User: The target is a ferredoxin from Alcaligenaceae: MQQKRWVEACGTQDVAESAIVERKVDGHEVVLMRQGDRFYAAQAVCPHMDERLCDGLLKKNRLICTKHLWQWDIESGQALGAAEKPLMMYPTRVEGSLVYVGLEPENS
The starting binder is a nanobody: QLQLVESGGGLVQAGGSLRLSCTASGSVSVQGWFRQGPGKEREFVAVISVSDGETYYVDSVKGRFTISRDNAKNTLYLQMNSLKSEDTAVYYCAAFSRRPPSTLYWGKGTRVTVSS

Predicted structure:
Amino acid sequence: MQQKRWVEACGTQDVAESAIVERKVDGHEVVLMRQGDRFYAAQAVCPHMDERLCDGLLKKNRLICTKHLWQWDIESGQALGAAEKPLMMYPTRVEGSLVYVGLEPENS
Amino acid sequence: QLQLVESGGGLVQAGGSLRLSCTASGSVSVQGWFRQGPGKEREFVAVISVSDGETYYVDSVKGRFTISRDNAKNTLYLQMNSLKSEDTAVYYCAAFSRRPPSTLYWGKGTRVTVSS
Repeated sequence: MQQKRWVEACGTQDVAESAIVERKVDGHEVVLMRQGDRFYAAQAVCPHMDERLCDGLLKKNRLICTKHLWQWDIESGQALGAAEKPLMMYPTRVEGSLVYVGLEPENS
Repeated sequence: QLQLVESGGGLVQAGGSLRLSCTASGSVSVQGWFRQGPGKEREFVAVISVSDGETYYVDSVKGRFTISRDNAKNTLYLQMNSLKSEDTAVYYCAAFSRRPPSTLYWGKGTRVTVSS
């Protein structure tokens, strides 16, 4: 059975509390986010327009694109407020001091 | 069409305070402030979500600016304290209408000049 492919994205200390950090993970542009002990990964570009979400704000598990004020819950990617499209989330795993992002298997 | 009218801008000395207001013509769900300094792109300042009152600020204004709303008057405020010359800009009110389409409406802006 194929499972998600876990790819190293960054070290745990590369993402400060409530920070939004952009990485390219095996060709995917993602943002890594931290809220307490939990790490989250999502698409790097706002689904509304070509804005980088690393320039956004993160508070209380809510990500805000600061160009047009679309908001999402980062646990689920659910659209909040006036946002009309969900945010694509990637699963994360922390092992030791490293953060991994779960990607689809390469043989699509 | 949602209309947004800002007021309260002016000339103020560094270290001073100013309060901006923005009245909306209709029901809004998310409302905020942006600013555009001379020769710069428009940048986010602060936002408030009407449904739960959550607020968010750009780092450069945290602890100095406070966004708030008077829901009964449908009016957004920005209390600006400890003003710096880098805060000089045209400040724009922005909002989403509670009705579609999901587009951001803008006011005409109010000018804030902070002199040293």
Where is the site?

Reply: It covers target strand residues Leu57, Leu58, Lys59, Arg62, Ile64, Leu69, Trp70 and Gln71, and loop residues Lys60, Thr66, Lys67, His68 and Glu84. Numbering runs sequentially along each chain, without an antibody scheme. Every structure and effect on binding here is computed, not measured.

User: What does the binder mutation Phe96Arg do?

Reply: The starting design has no reliable placement on the target, so Phe96 has no contacts to cite. The mutant scores above it and becomes the reference, the best design so far, on which new mutants are built. Arg96 hydrogen-bonds to the backbone of target His68 and lies against Trp70. Its long, polar-tipped side chain may help anchor the nanobody.

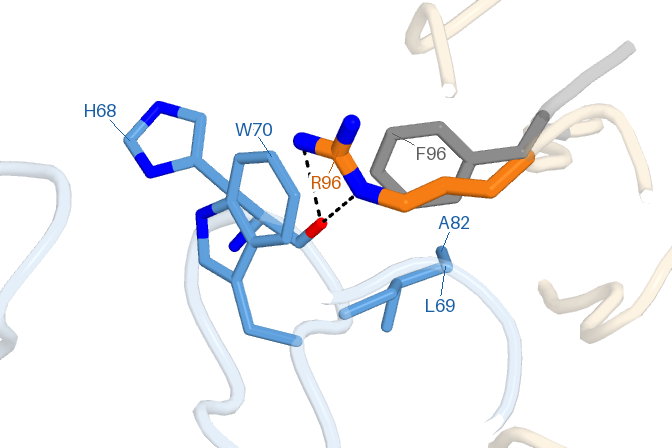
Phe96Arg near target His68, Leu69 and Trp70, with the old side chain gray, the new one orange and target residues blue. Only one of the repeated predictions is pictured each time, with dashes for its possible hydrogen bonds; some don't hold up in repeat predictions, and the text doesn't count them.

User: What about Tyr56Phe together with Arg98Leu?

Reply: Tyr56 rests on target Leu57, Lys59, Arg62 and Ile64 and hydrogen-bonds to the Lys59 backbone, while binder Arg98, in CDR3, has no lasting contact. The pair scores above the reference, and both are kept. Phe56 loses the hydrogen bond but adds target Leu58 to its packing; Leu98 finds no steady partner. This patch may prefer a fully nonpolar ring, though neither mutation can be credited alone.

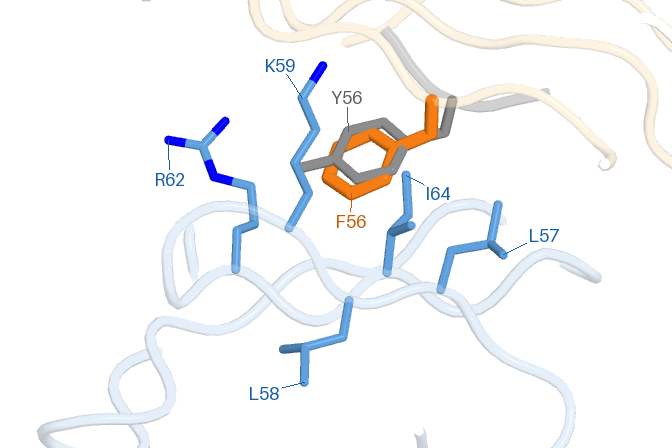
Tyr56Phe beside target Leu57, Leu58, Lys59, Arg62 and Ile64.

User: And Pro101Val, also in CDR3?

Reply: Pro101 makes no consistent contact with the target. The mutant scores about level with the reference, so proline stays. Valine makes none either, which probably explains the indifference.

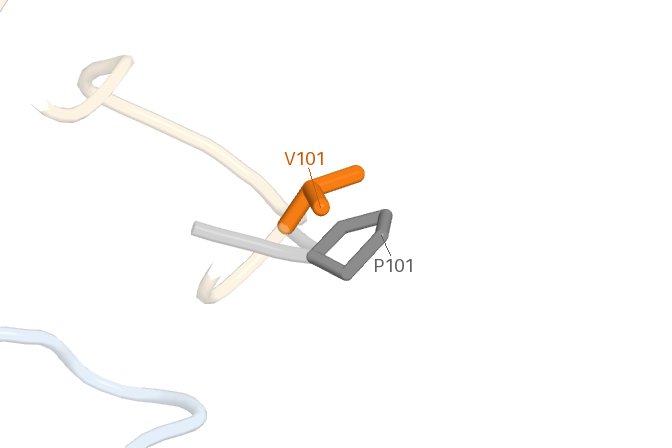
Pro101Val, with no target residue near enough to draw.

User: How do Ser49Arg and Phe56Ser fare together?

Reply: Ser49 hydrogen-bonds to target Arg62, and Phe56 covers the target patch around Leu57 and Ile64. This mutant scores far below the reference and cannot be placed reliably. Losing the ring could be responsible, as could bringing a positive charge near target Arg62; the pair does not separate them.

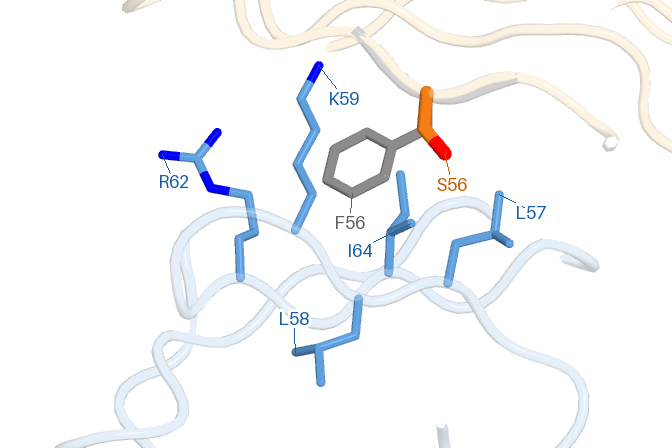
Phe56Ser laid onto the earlier design's pose, by target Leu57, Lys59, Arg62 and Ile64.

User: What happens with Leu104Thr?

Reply: Leu104 sits against target His68 and Leu69. With threonine, the design scores far below the reference. Thr104 hydrogen-bonds to the His68 backbone, but the packing is gone, and binder Val30 also loses its hold on target Leu69. The polar bond apparently cannot replace that nonpolar contact.

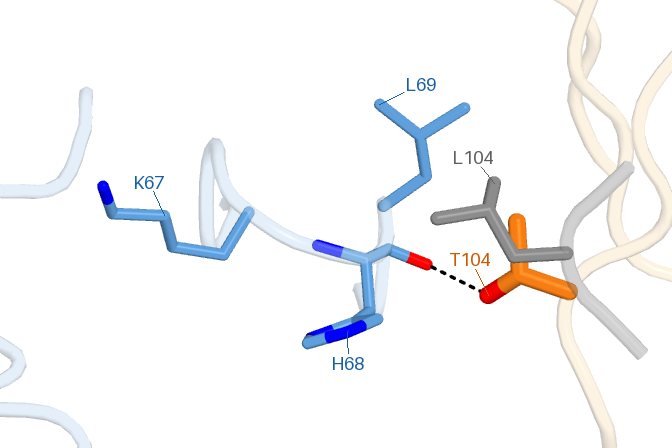
Leu104Thr near target Lys67, His68 and Leu69.

User: What about a different ring, Phe56His?

Reply: Phe56 touches target Leu57, Leu58, Lys59, Arg62 and Ile64. Histidine scores far below the reference, leaving no trustworthy pose. Its smaller, more polar ring probably suits this surface of aliphatic groups and basic side chains poorly.

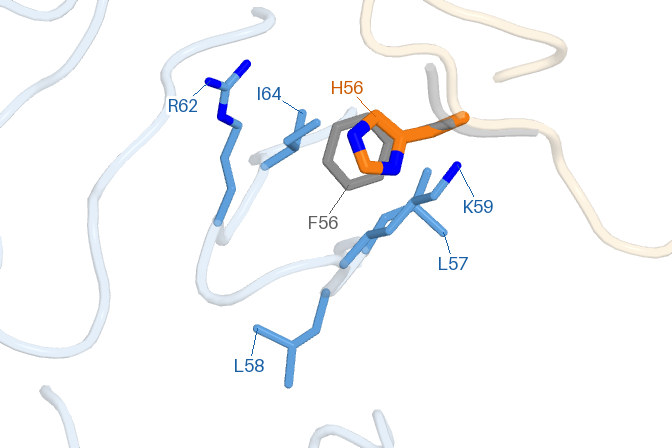
Phe56His with target Leu57, Leu58, Lys59, Arg62 and Ile64.

User: And Val30Thr, in CDR1?

Reply: Val30 leans on target Leu69. The mutant scores roughly even with the reference, and valine is retained. Thr30 makes the same contact, so a similar small, branched shape seems sufficient.

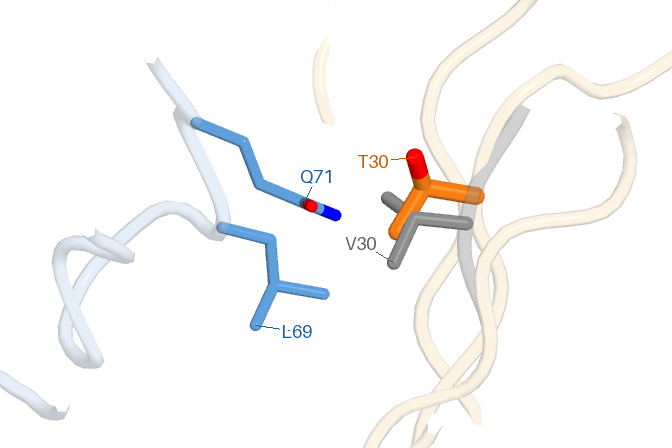
Val30Thr beside target Leu69 and Gln71.

User: What does Glu54Ile do in CDR2?

Reply: Glu54 forms salt bridges with target Lys59 and Lys60. The isoleucine mutant scores above the reference and replaces it. Ile54 gives up both bridges and nestles against Lys60. Exposed salt bridges often gain little over contact with water, so covering the lysine's hydrocarbon stem may be worth more.

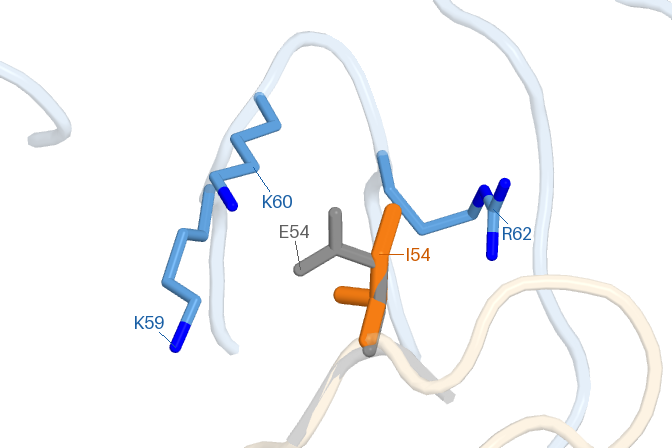
Glu54Ile near target Lys59, Lys60 and Arg62.

User: How does Arg96Ser compare?

Reply: Arg96 bonds to the target's His68 backbone and rests on Trp70. Serine scores below the reference. It only grazes target Ala82 and is presumably too short to reach arginine's partners.

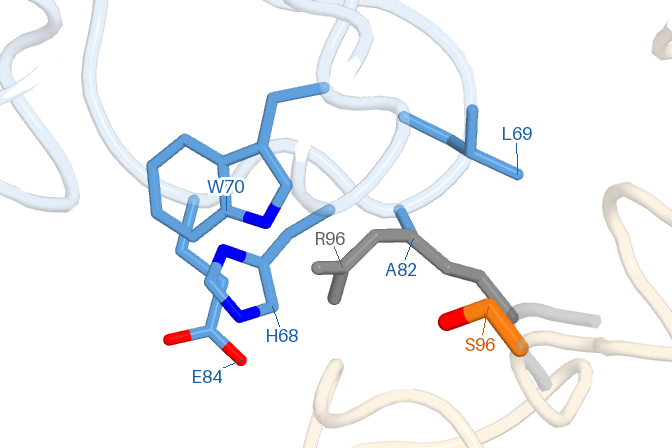
Arg96Ser with target His68, Trp70 and Ala82.

User: And Arg96Val?

Reply: The same arginine contacts with target His68 and Trp70 are in play. This mutant also scores below the reference. Val96 packs against target Ala82 instead, and binder Ser49 loses a hydrogen bond to target Gln71. The position seems to need both reach and a hydrogen-bond donor.

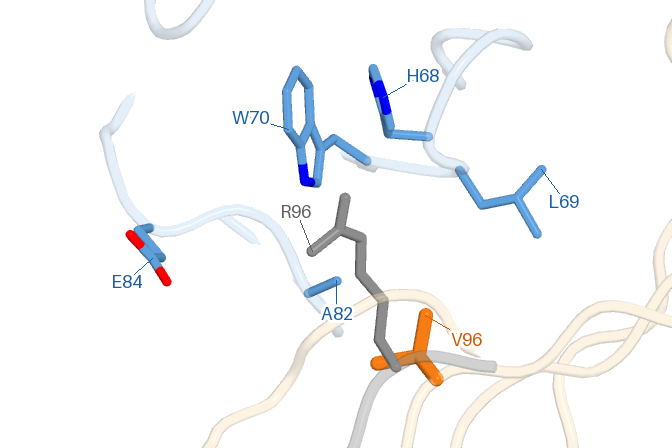
Arg96Val with target His68, Trp70 and Ala82.

User: What comes of Ser102Tyr?

Reply: Ser102 touches and hydrogen-bonds to target Glu84. The mutant scores about the same as the reference and is not kept. Tyr102 lies on target Ala83 instead. Binder Thr55 gains a hydrogen bond to target Lys59 and binder Arg96 a salt bridge to Glu84, while binder Ser49 loses its bond to target Gln71. These changes may cancel out.

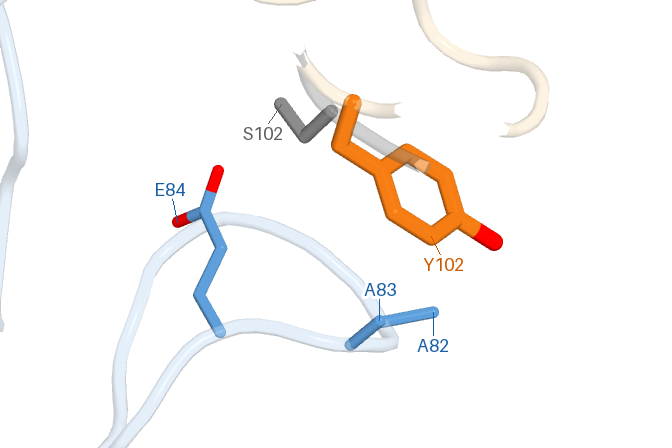
Ser102Tyr beside target Ala82, Ala83 and Glu84.

User: What about Ile54Ser?

Reply: Ile54 lies along target Lys60. Serine here scores far below the reference. It merely brushes target Arg62, suggesting that this position needs enough side chain to engage Lys60, as both glutamate and isoleucine do.

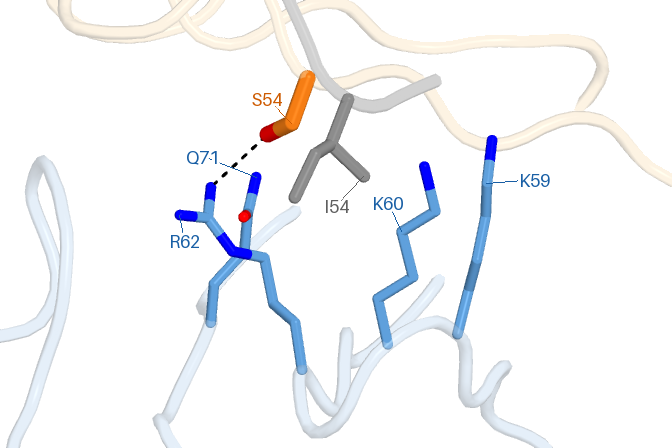
Ile54Ser near target Lys59, Lys60 and Arg62.

User: How does Leu104Ser do?

Reply: Leucine's partners are target His68 and Leu69. The mutant scores below the reference. Ser104 hardly reaches His68, and although binder Arg96 gains packing with Leu69 and a salt bridge to target Glu84, that seems too little to offset the missing leucine.

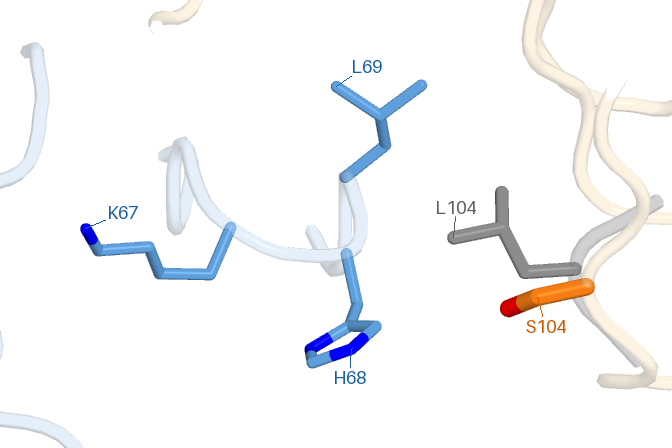
Leu104Ser near target Lys67, His68 and Leu69.

User: And Leu104Met?

Reply: This again replaces the leucine lying against target His68 and Leu69. Methionine scores below the reference, although it touches both. Binder Ser29 gains contact with target Gly81, and binder Ser49 loses its bond to target Gln71. The contacts give no clear explanation; leucine's branched, less flexible shape may fit better.

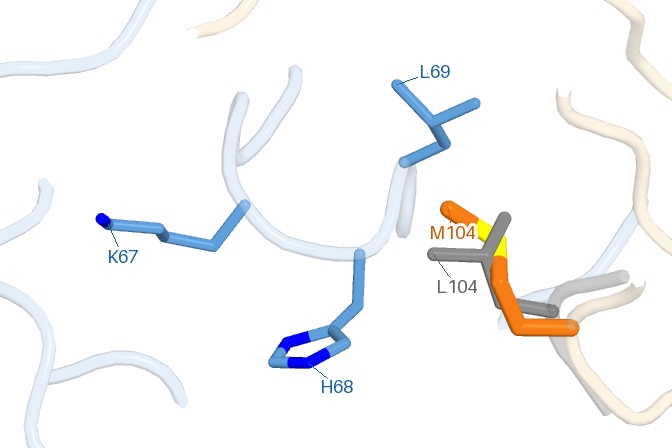
Leu104Met near target Lys67, His68 and Leu69.

User: What if Thr55Trp accompanies Leu104Ser?

Reply: Thr55 hydrogen-bonds through its backbone to target Lys59, and Leu104 meets target His68 and Leu69. The pair scores below the reference, as Leu104Ser does alone. Trp55 keeps the backbone bond, and Ser104 only skims His68. Binder Arg96 again picks up target Leu69 and Glu84, while binder Ser49 loses target Gln71. Tryptophan appears to offer no rescue.

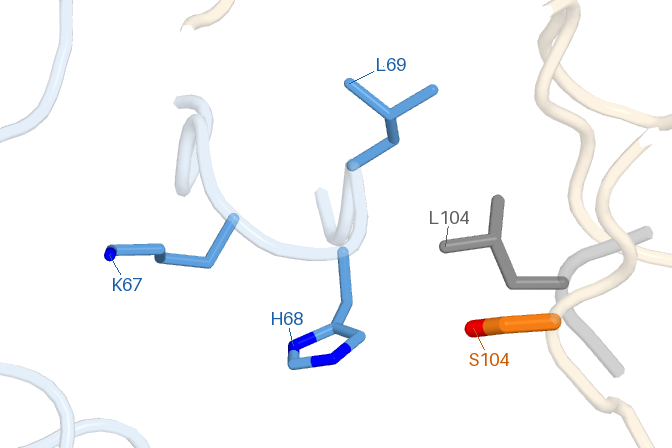
Leu104Ser in the double mutant, with target Lys67, His68 and Leu69.

User: What does Val30Trp do?

Reply: In the current reference, Val30 only lightly touches target Leu69 and Gln71. Tryptophan scores far below it. Trp30 presses on Gln71, but binder Phe34 loses target Thr66 and Lys67, and binder Ser49 loses its Gln71 bond. The bulky ring probably pushes neighbouring parts of the interface apart.

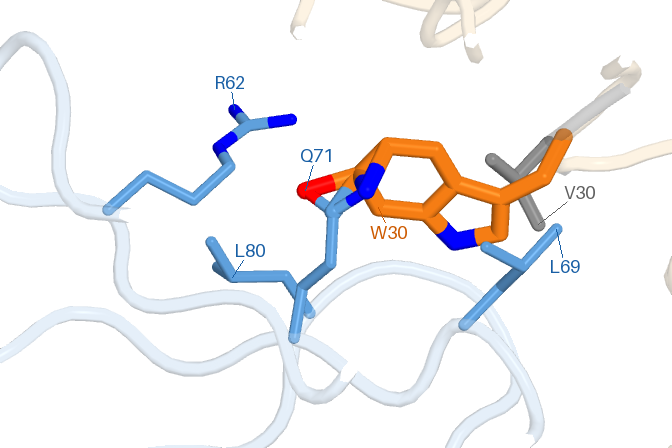
Val30Trp among target Arg62, Leu69, Gln71 and Leu80.

User: And Ser49Tyr?

Reply: Ser49 hydrogen-bonds to target Arg62 and Gln71. This mutant scores above the reference and is carried forward. Tyr49 settles against target Ile64 and Gln71 and hydrogen-bonds to the Leu69 backbone. Binder Ile54 adds packing with target Lys59 and Arg62, and binder Arg96 forms a salt bridge with target Glu84. Binder Val47 and Leu104 lose target Ile64 and Leu69, respectively. Tyrosine likely fills space that serine leaves open while still supplying a hydroxyl.

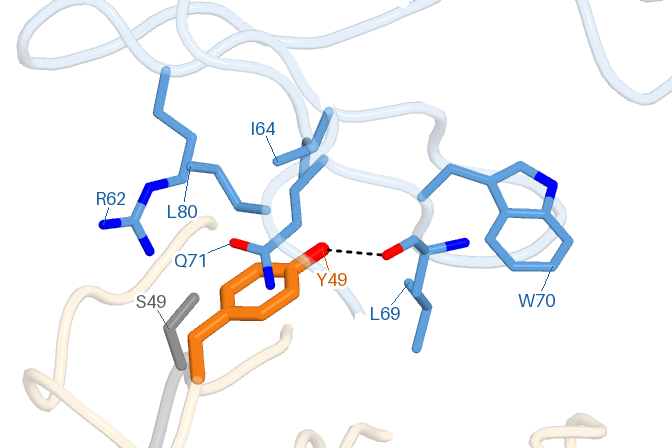
Ser49Tyr among target Arg62, Ile64, Leu69 and Gln71.

User: Which design is best overall?

Reply: The one carrying Ser49Tyr, Glu54Ile, Tyr56Phe, Phe96Arg and Arg98Leu scores far above the start and has a confidently predicted interface. Its sequence is: QLQLVESGGGLVQAGGSLRLSCTASGSVSVQGWFRQGPGKEREFVAVIYVSDGITFYVDSVKGRFTISRDNAKNTLYLQMNSLKSEDTAVYYCAARSLRPPSTLYWGKGTRVTVSS

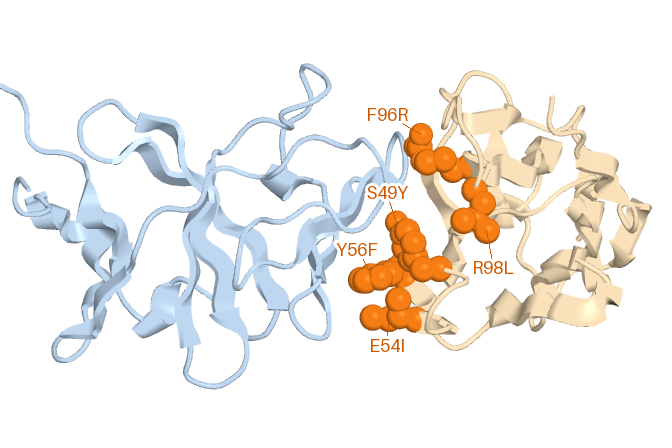
The final complex, with the target pale blue, the binder pale orange and side chains that differ from the start as orange spheres.

User: What does this target want from a binder?

Reply: The predictions favor nonpolar packing along the target's strands, supported by hydrogen bonds to its backbone. On the binder, that means phenylalanine at 56 over the target's Leu57 and Ile64 patch, isoleucine at 54 against target Lys59, Lys60 and Arg62, and tyrosine at 49 for both packing and hydrogen bonding. Arginine at 96 reaches target His68, Trp70 and Glu84, and leucine is the best residue tried at 104.

Binder Phe34, Phe44 and Val47 also gather around target Leu69, and binder Asp52 forms a salt bridge with target Arg62, though no mutant tests these positions.

The predictions disfavor histidine at 56, serine at 54, short side chains at 96, small polar ones at 104 and bulk at 30, where valine or threonine fits. The substitutions tried at 101 and 102 make little difference.